Mutations in a nanobody modelled against a Chloroflexota nucleotidyltransferase

The target was a nucleotidyltransferase from Chloroflexota, possibly a single domain of it: MSQMNYSELLKHRDDLKRIAAKYKIREIYVIGSVARDQTSSSSDIDFLIELAEGASALGVGGFSYEAEKLLGISVDVIPSFALPGISDGQFKANIEDDAIAL

The starting nanobody, numbered sequentially along its chain, was: QVQLQESGGGLVQAGGSLRLSCAASGYSVSDLDMGWYRQAPGKEREFVAAIFIGGSTLYADSVKGRFTISRDNAKNTVYLQMNSLKPEDTAVYYCAALDPADYDTEYWGQGTQVTVSS

Modelled complex:
Amino acid sequence: MSQMNYSELLKHRDDLKRIAAKYKIREIYVIGSVARDQTSSSSDIDFLIELAEGASALGVGGFSYEAEKLLGISVDVIPSFALPGISDGQFKANIEDDAIAL
Amino acid sequence: QVQLQESGGGLVQAGGSLRLSCAASGYSVSDLDMGWYRQAPGKEREFVAAIFIGGSTLYADSVKGRFTISRDNAKNTVYLQMNSLKPEDTAVYYCAALDPADYDTEYWGQGTQVTVSS
């Protein structure tokens, strides 16, 4: 069973950027276990995204759906505007330290 | 074409509750990303809450823990349960929908007024 590590994820970078552009997402960051190179075969892929000016917050759902279809693995997508509401302080700190721009 | 109609707005005292409804026609709510925005007089429209096709939800920080978005596929309706209302929640609330197959078009309802008195 293949793992989705950072090297495997990079094979999809252009497609992920095309999907992001569709929803007016300016930046995609990999966070969490993939960013730390600590993936297992059951790990979700965590993305942090920055919406461009004028983008709909509803586009987060479209990106998430299409990214899951593309990658064949569950994804979790956090828009940067949602970071202040995250209660897990260690998770928030790790995002700032670990995020890798695609 | 998606058509959206909000209801459930009104006048309520601070600390009270209201439930907004957004009835959709033209599409199944299970096939749309849907959400709520609000606009207070003289301010820009701001995001409130969303429920996505897969069932996950997203909330603006200012409403998290107080507002809950949900979906009833049988009634083709999305709800916003608003608890612990504050005067700063006073706004016209708009339902919005986005079809991922047509990402350039975002559909909007006409709005429903929510007024929270102190």

All structures were computed, and every effect on binding came from a calculated interface score rather than an experiment.

Mutant D33N/M34L/G35R/L58P was made from the starting design, the initial template. Binder D33 had touched target G61 and hydrogen-bonded to the G62 backbone, M34 and G35 had grazed target L58, and binder L58 had rested on target P79 and F81. Predicted affinity decreased sharply, and no reliable complex emerged. Arginine may have crowded the glycine site, or proline distorted the CDR2 strand.

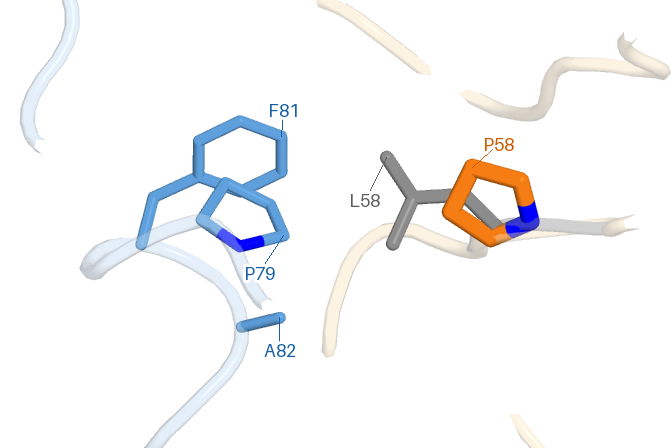
Binder L58P near target P79, F81 and A82, overlaid on the template's pose, with the old side chain gray, the new one orange and target residues blue. Throughout, dashed lines are the polar contacts of just the one model drawn; the text counts only contacts that most of the models share.

D33S/G35D/P100G/Y103Q also altered CDR3, where P100 had brushed target K22 and Y23 and Y103 had lain against them. It was far inferior by the score and could not be placed confidently. A charge beside target L58 or a more flexible CDR3 could have contributed.

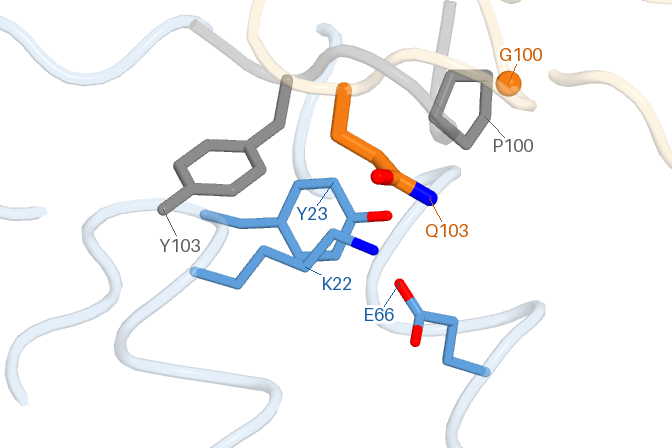
Y103Q and P100G near target K22, Y23 and E66, overlaid on the template's pose.

In G35M/F52V/Y103I/E106L, the newly varied residues were F52, which had covered target L58, V60 and G61, and E106, which had hydrogen-bonded to target S56. The mutant was expected to be a much weaker binder, with an uncertain pose. Valine probably covered less of that nonpolar patch, and leucine could not supply the hydrogen bond.

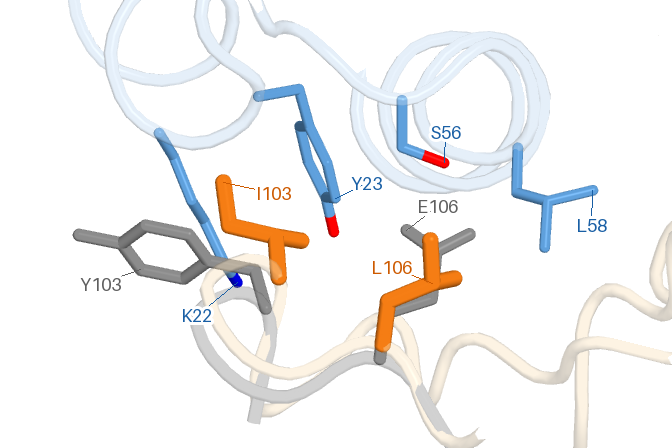
Y103I and E106L near target K22, Y23, S56 and L58, overlaid on the template's pose.

D33N/P100V replaced the aspartate at target G61 and G62 and the proline skimming K22 and Y23. Predicted affinity increased, and the mutant became the template. N33 kept the G61 contact without the hydrogen bond, while V100 settled against target Y65 and E66. Binder I53, L98 and E106 gained contacts with target Y65, Y23 and L58, respectively, and binder D61 lost a hydrogen bond to the target G85 backbone. Better nonpolar coverage of the Y65 helix was a plausible cause, although neither mutation was tested alone.

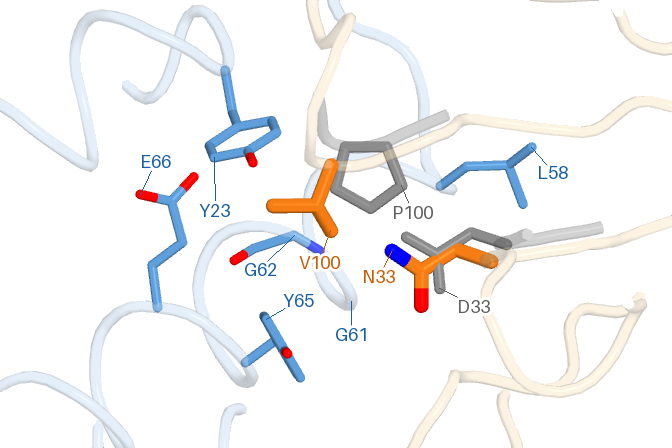
P100V and D33N with target Y23, L58, G61, G62, Y65 and E66.

N33F/G35A/F52L/Y103F changed the binder residues facing target G61, L58, the L58/V60/G61 patch and K22/Y23, respectively. It was far inferior by the score and gave no dependable pose. Phenylalanine may have been too bulky at position 33, where the glycine-rich target helix lay close.

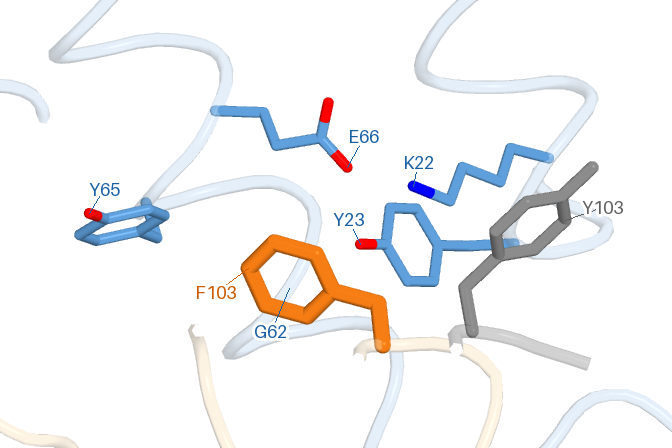
Y103F with target K22, Y23, G62, Y65 and E66.

N33D/F52P/L58E/L98H restored the aspartate beside target G61 and replaced binder F52 and L58, along with L98, which had touched target Y23 and L58. A large decrease in predicted affinity followed, and the binding mode was unresolved. Proline removed an aromatic surface, and glutamate probably suited the nonpolar target P79 and F81 poorly.

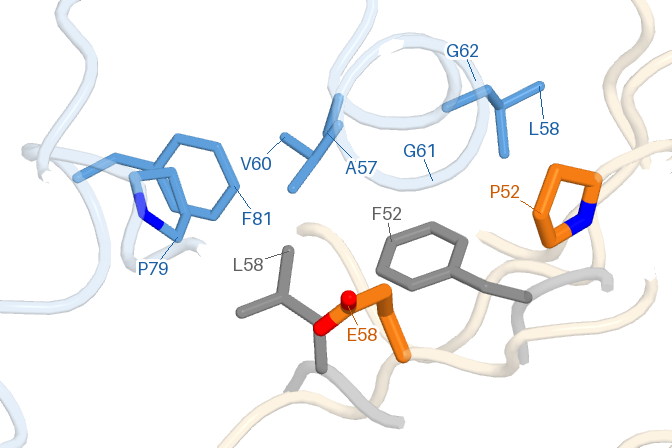
L58E and F52P with target A57, L58, V60, G61, P79 and F81.

A50L/F52W/L98K/Y103H altered binder A50, F52 and L98, all bordering target L58, and Y103 at target K22 and Y23. This mutant was expected to be a far weaker binder and was not docked reliably. Enlarging both positions 50 and 52 may have overfilled the space around the target leucine.

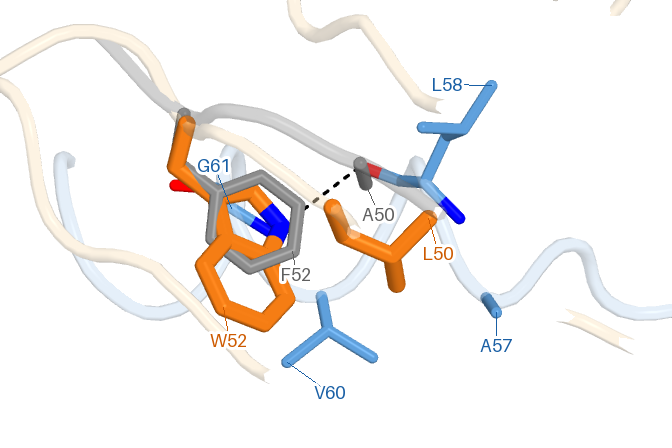
F52W and A50L with target A57, L58, V60 and G61.

F52D/L58Q/A97V/Y103A replaced three large contacting side chains of the binder, plus A97, which had only grazed target L58. The score ranked it far inferior, and its placement was uncertain. Polar groups at positions 52 and 58 were probably poor partners for target V60, P79 and F81.

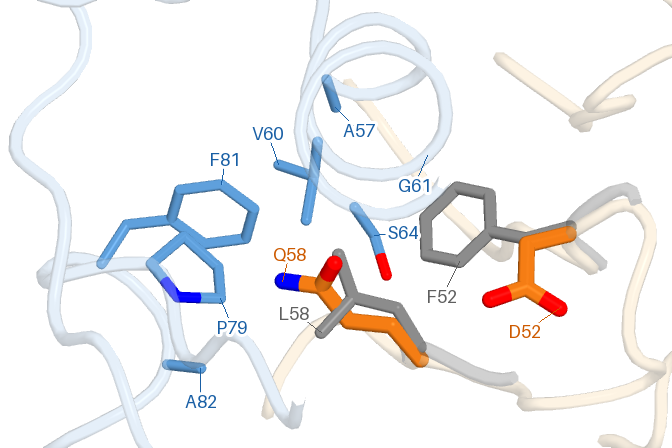
L58Q and F52D near target A57, V60, G61, P79 and F81, overlaid on the template's pose.

G35R/L98W/Y103F/E106D changed binder G35, L98 and E106 around target L58, with E106 also bonded to target S56, and removed the Y103 hydroxyl near K22 and Y23. Predicted affinity fell steeply, leaving no trustworthy pose. Arginine and tryptophan may both have demanded more room than the site offered.

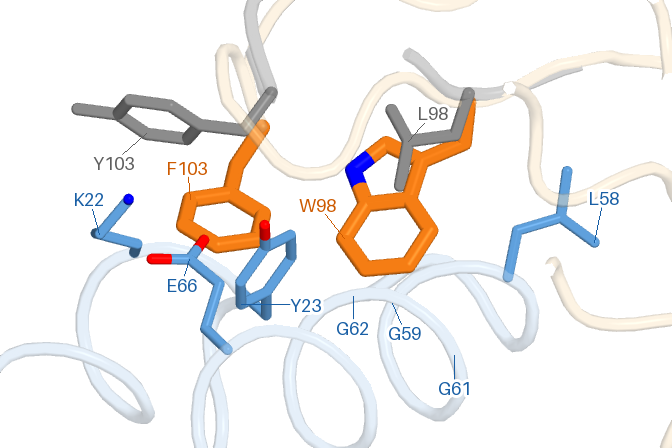
L98W and Y103F near target K22, Y23, L58 and G59, overlaid on the template's pose.

In G35S/L58Y/A97Q/E106R, binder L58 had contacted target P79 and F81, and the other three residues had flanked target L58. A much weaker binder was expected, and the complex was poorly defined. All four side chains grew, so crowding was a reasonable suspicion.

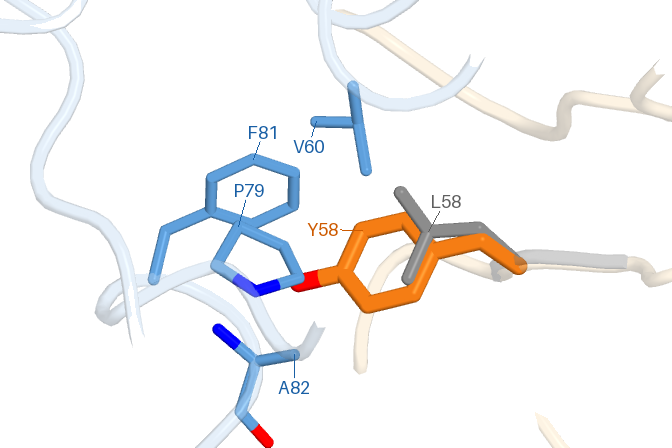
Binder L58Y near target V60, P79, F81 and A82, overlaid on the template's pose.

I53S/L58M/Y103E/E106T replaced the binder residues meeting target Y65, P79/F81, K22/Y23 and S56/L58, respectively. It proved greatly inferior by the score, with no secure pose. Methionine was a mild substitution, but serine and glutamate gave up nonpolar surface against the two target tyrosines, which may have mattered more.

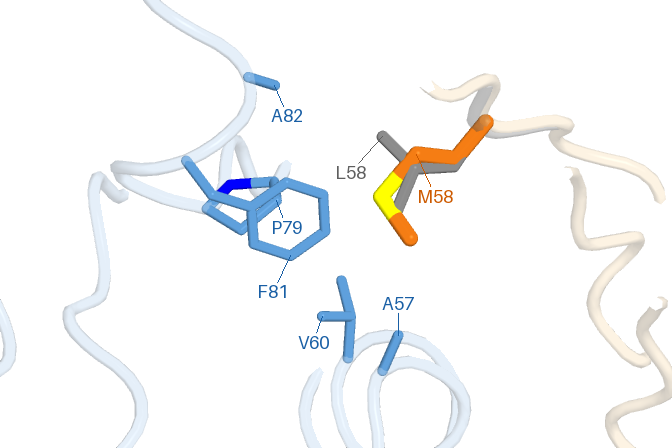
Binder L58M near target A57, V60, P79 and F81, overlaid on the template's pose.

L98E/V100I/Y103P/T105I was confined to CDR3. L98 had touched target Y23 and L58, V100 had met Y65 and E66, Y103 had met K22 and Y23, and T105 had no persistent partner. Predicted affinity was essentially unchanged, and the template was kept. E98 retained only the contact with target L58, I100 and P103 preserved their predecessors' partners, and I105 remained unengaged. Position 103 therefore did not appear to need an aromatic ring, and position 98 tolerated a polar group in this combination.

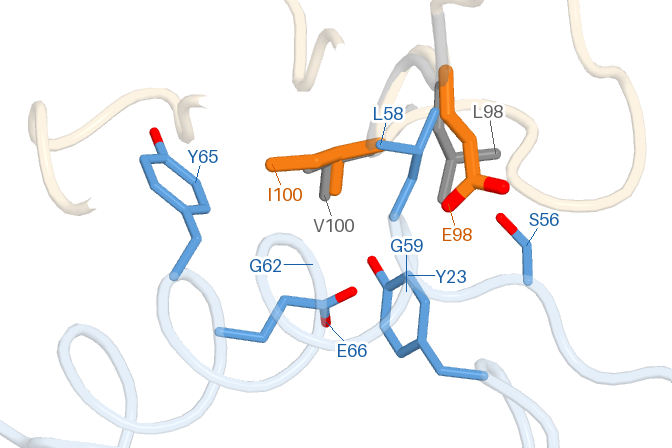
V100I and L98E with target Y23, S56, L58, G59, Y65 and E66.

L98F/V100L/Y103P/E106I changed three of the same CDR3 positions, together with E106 at target S56 and L58. Predicted affinity decreased greatly, and no convincing pose was found. Because P103 had just been tolerated, suspicion fell on the bulk of F98, the different branching of L100 or the change at position 106.

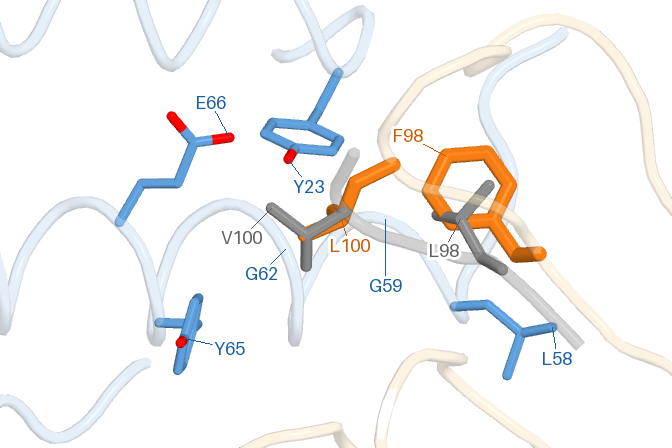
V100L and L98F with target Y23, L58, G59, Y65 and E66.

F52Y/L58Y/A97F/E106M modified the binder's contacts with target V60/G61 and P79/F81, and two residues beside target L58. The mutant was expected to be a far weaker binder, and its orientation was doubtful. An added hydroxyl at position 52 and new rings at 58 and 97 may not have fitted the closely apposed surfaces.

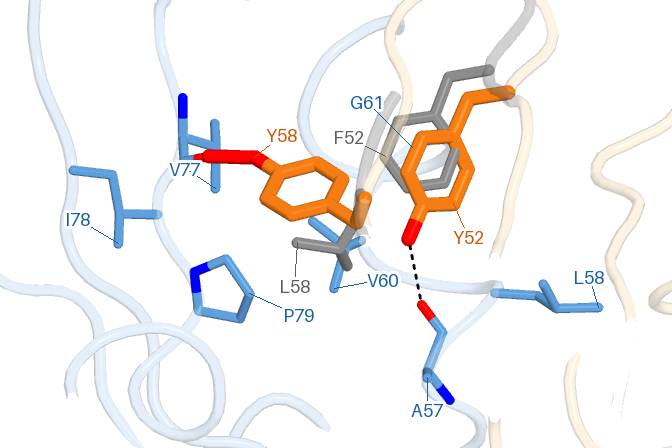
F52Y and binder L58Y with target A57, L58, V60, G61 and P79.

N33A/A97R shortened the residue touching target G61 and lengthened one at the edge of target L58. It was far inferior by the score and lacked a credible pose. Either reduced contact with G61 or a long, charged side chain beside the target leucine could have been responsible.

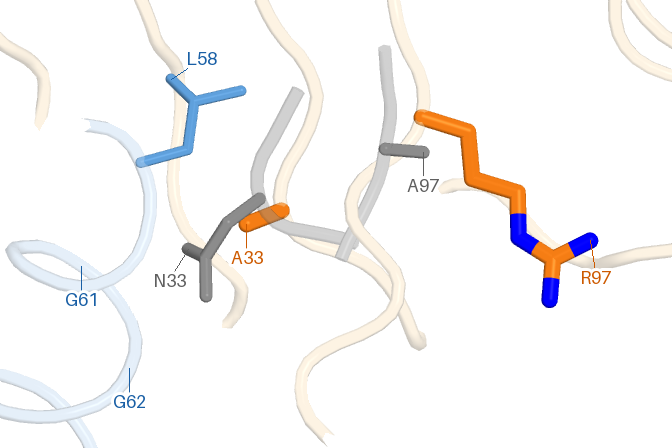
N33A and A97R with target L58, G61 and G62.

In G54N/A97D/L98Q/E106V, binder G54 had no lasting contact, A97 had grazed target L58, L98 had touched Y23 and L58, and E106 had engaged S56 and L58. The mutant was expected to be a stronger binder and became the template. N54 hydrogen-bonded to target E68, and Q98 stayed against target L58 while bonding to the G59 backbone. D97 and V106 made only glancing contacts, and binder D61 regained its bond to target G85. The new hydrogen bonds may have outweighed the one lost with E106, which was evidently dispensable here.

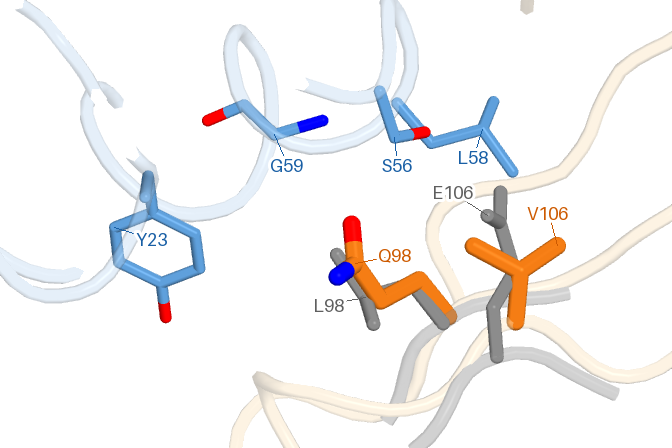
L98Q and E106V with target Y23, S56, L58 and G59.

S56G/D97A/D99T/Y103P changed binder S56 and D99, neither in regular contact, D97 at the margin of target L58, and Y103 against target K22 and Y23. It was superior by the score and was carried forward. P103 retained both partners, A97 still grazed target L58, G56 and T99 stayed unengaged, and Q98 lost its bond to G59. These contacts did not explain the gain. Removing two negative charges near an acidic target, or stiffening CDR3 with proline, might have helped.

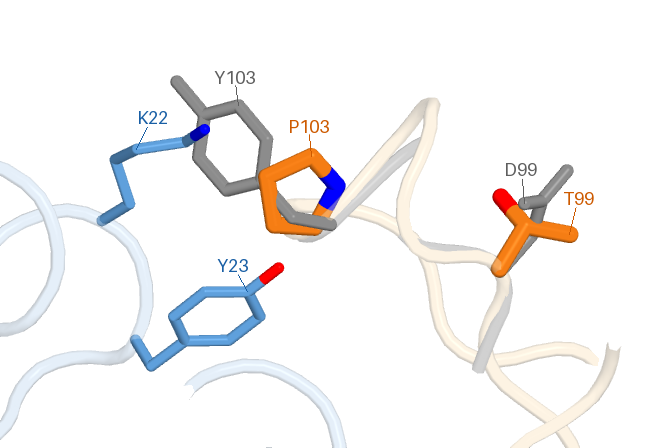
Y103P and D99T with target K22 and Y23.

That mutant was the best design overall, with a confidently modelled interface and a predicted affinity far above that of the start. It carried D33N/G54N/S56G/L98Q/D99T/P100V/Y103P/E106V, giving the sequence: QVQLQESGGGLVQAGGSLRLSCAASGYSVSDLNMGWYRQAPGKEREFVAAIFINGGTLYADSVKGRFTISRDNAKNTVYLQMNSLKPEDTAVYYCAAQTVADPDTVYWGQGTQVTVSS

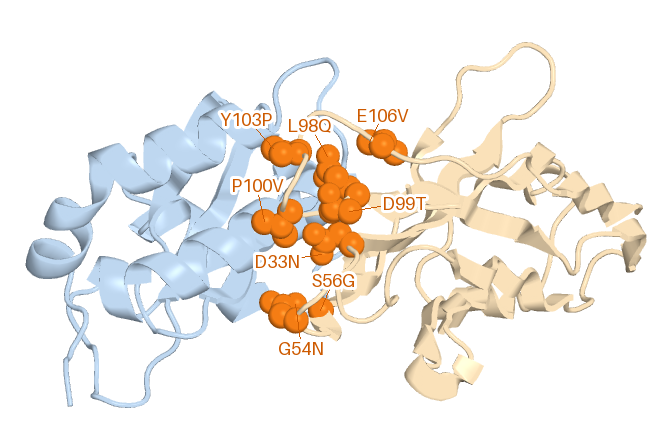
The final complex, with the target pale blue, the binder pale orange and side chains differing from the start as orange spheres.

Overall, the predictions favored close, largely nonpolar coverage of the target from A57 to E66 and at P79 and F81. Binder F52 lay over target V60 and G61, binder L58 over P79 and F81, and framework F47 over A57 and F81. Two other framework residues supplied hydrogen bonds, Y37 to target S56 and the A57 backbone, and K64 to the G85 backbone. Around this core, the favored binder residues were asparagine at 33 against target G61, isoleucine at 53 against Y65, and a β-branched valine or isoleucine at 100 against Y65 and E66. Glutamine at 98 served against target L58, and proline at 103 sufficed against K22 and Y23. The hydrogen bonds from binder N54 and Q98 were not among the final design's main contacts and seemed less important.

The predictions argued against replacing binder G35, F52 or L58, since every mutant that did so was far inferior by the score. They also disfavored residues larger than aspartate or bulkier than alanine near the backbone at position 97, and aromatic rings or lysine at 98. Because mutations always came in groups, these preferences remained inferences, and a harmless substitution could have shared the fate of a damaging partner.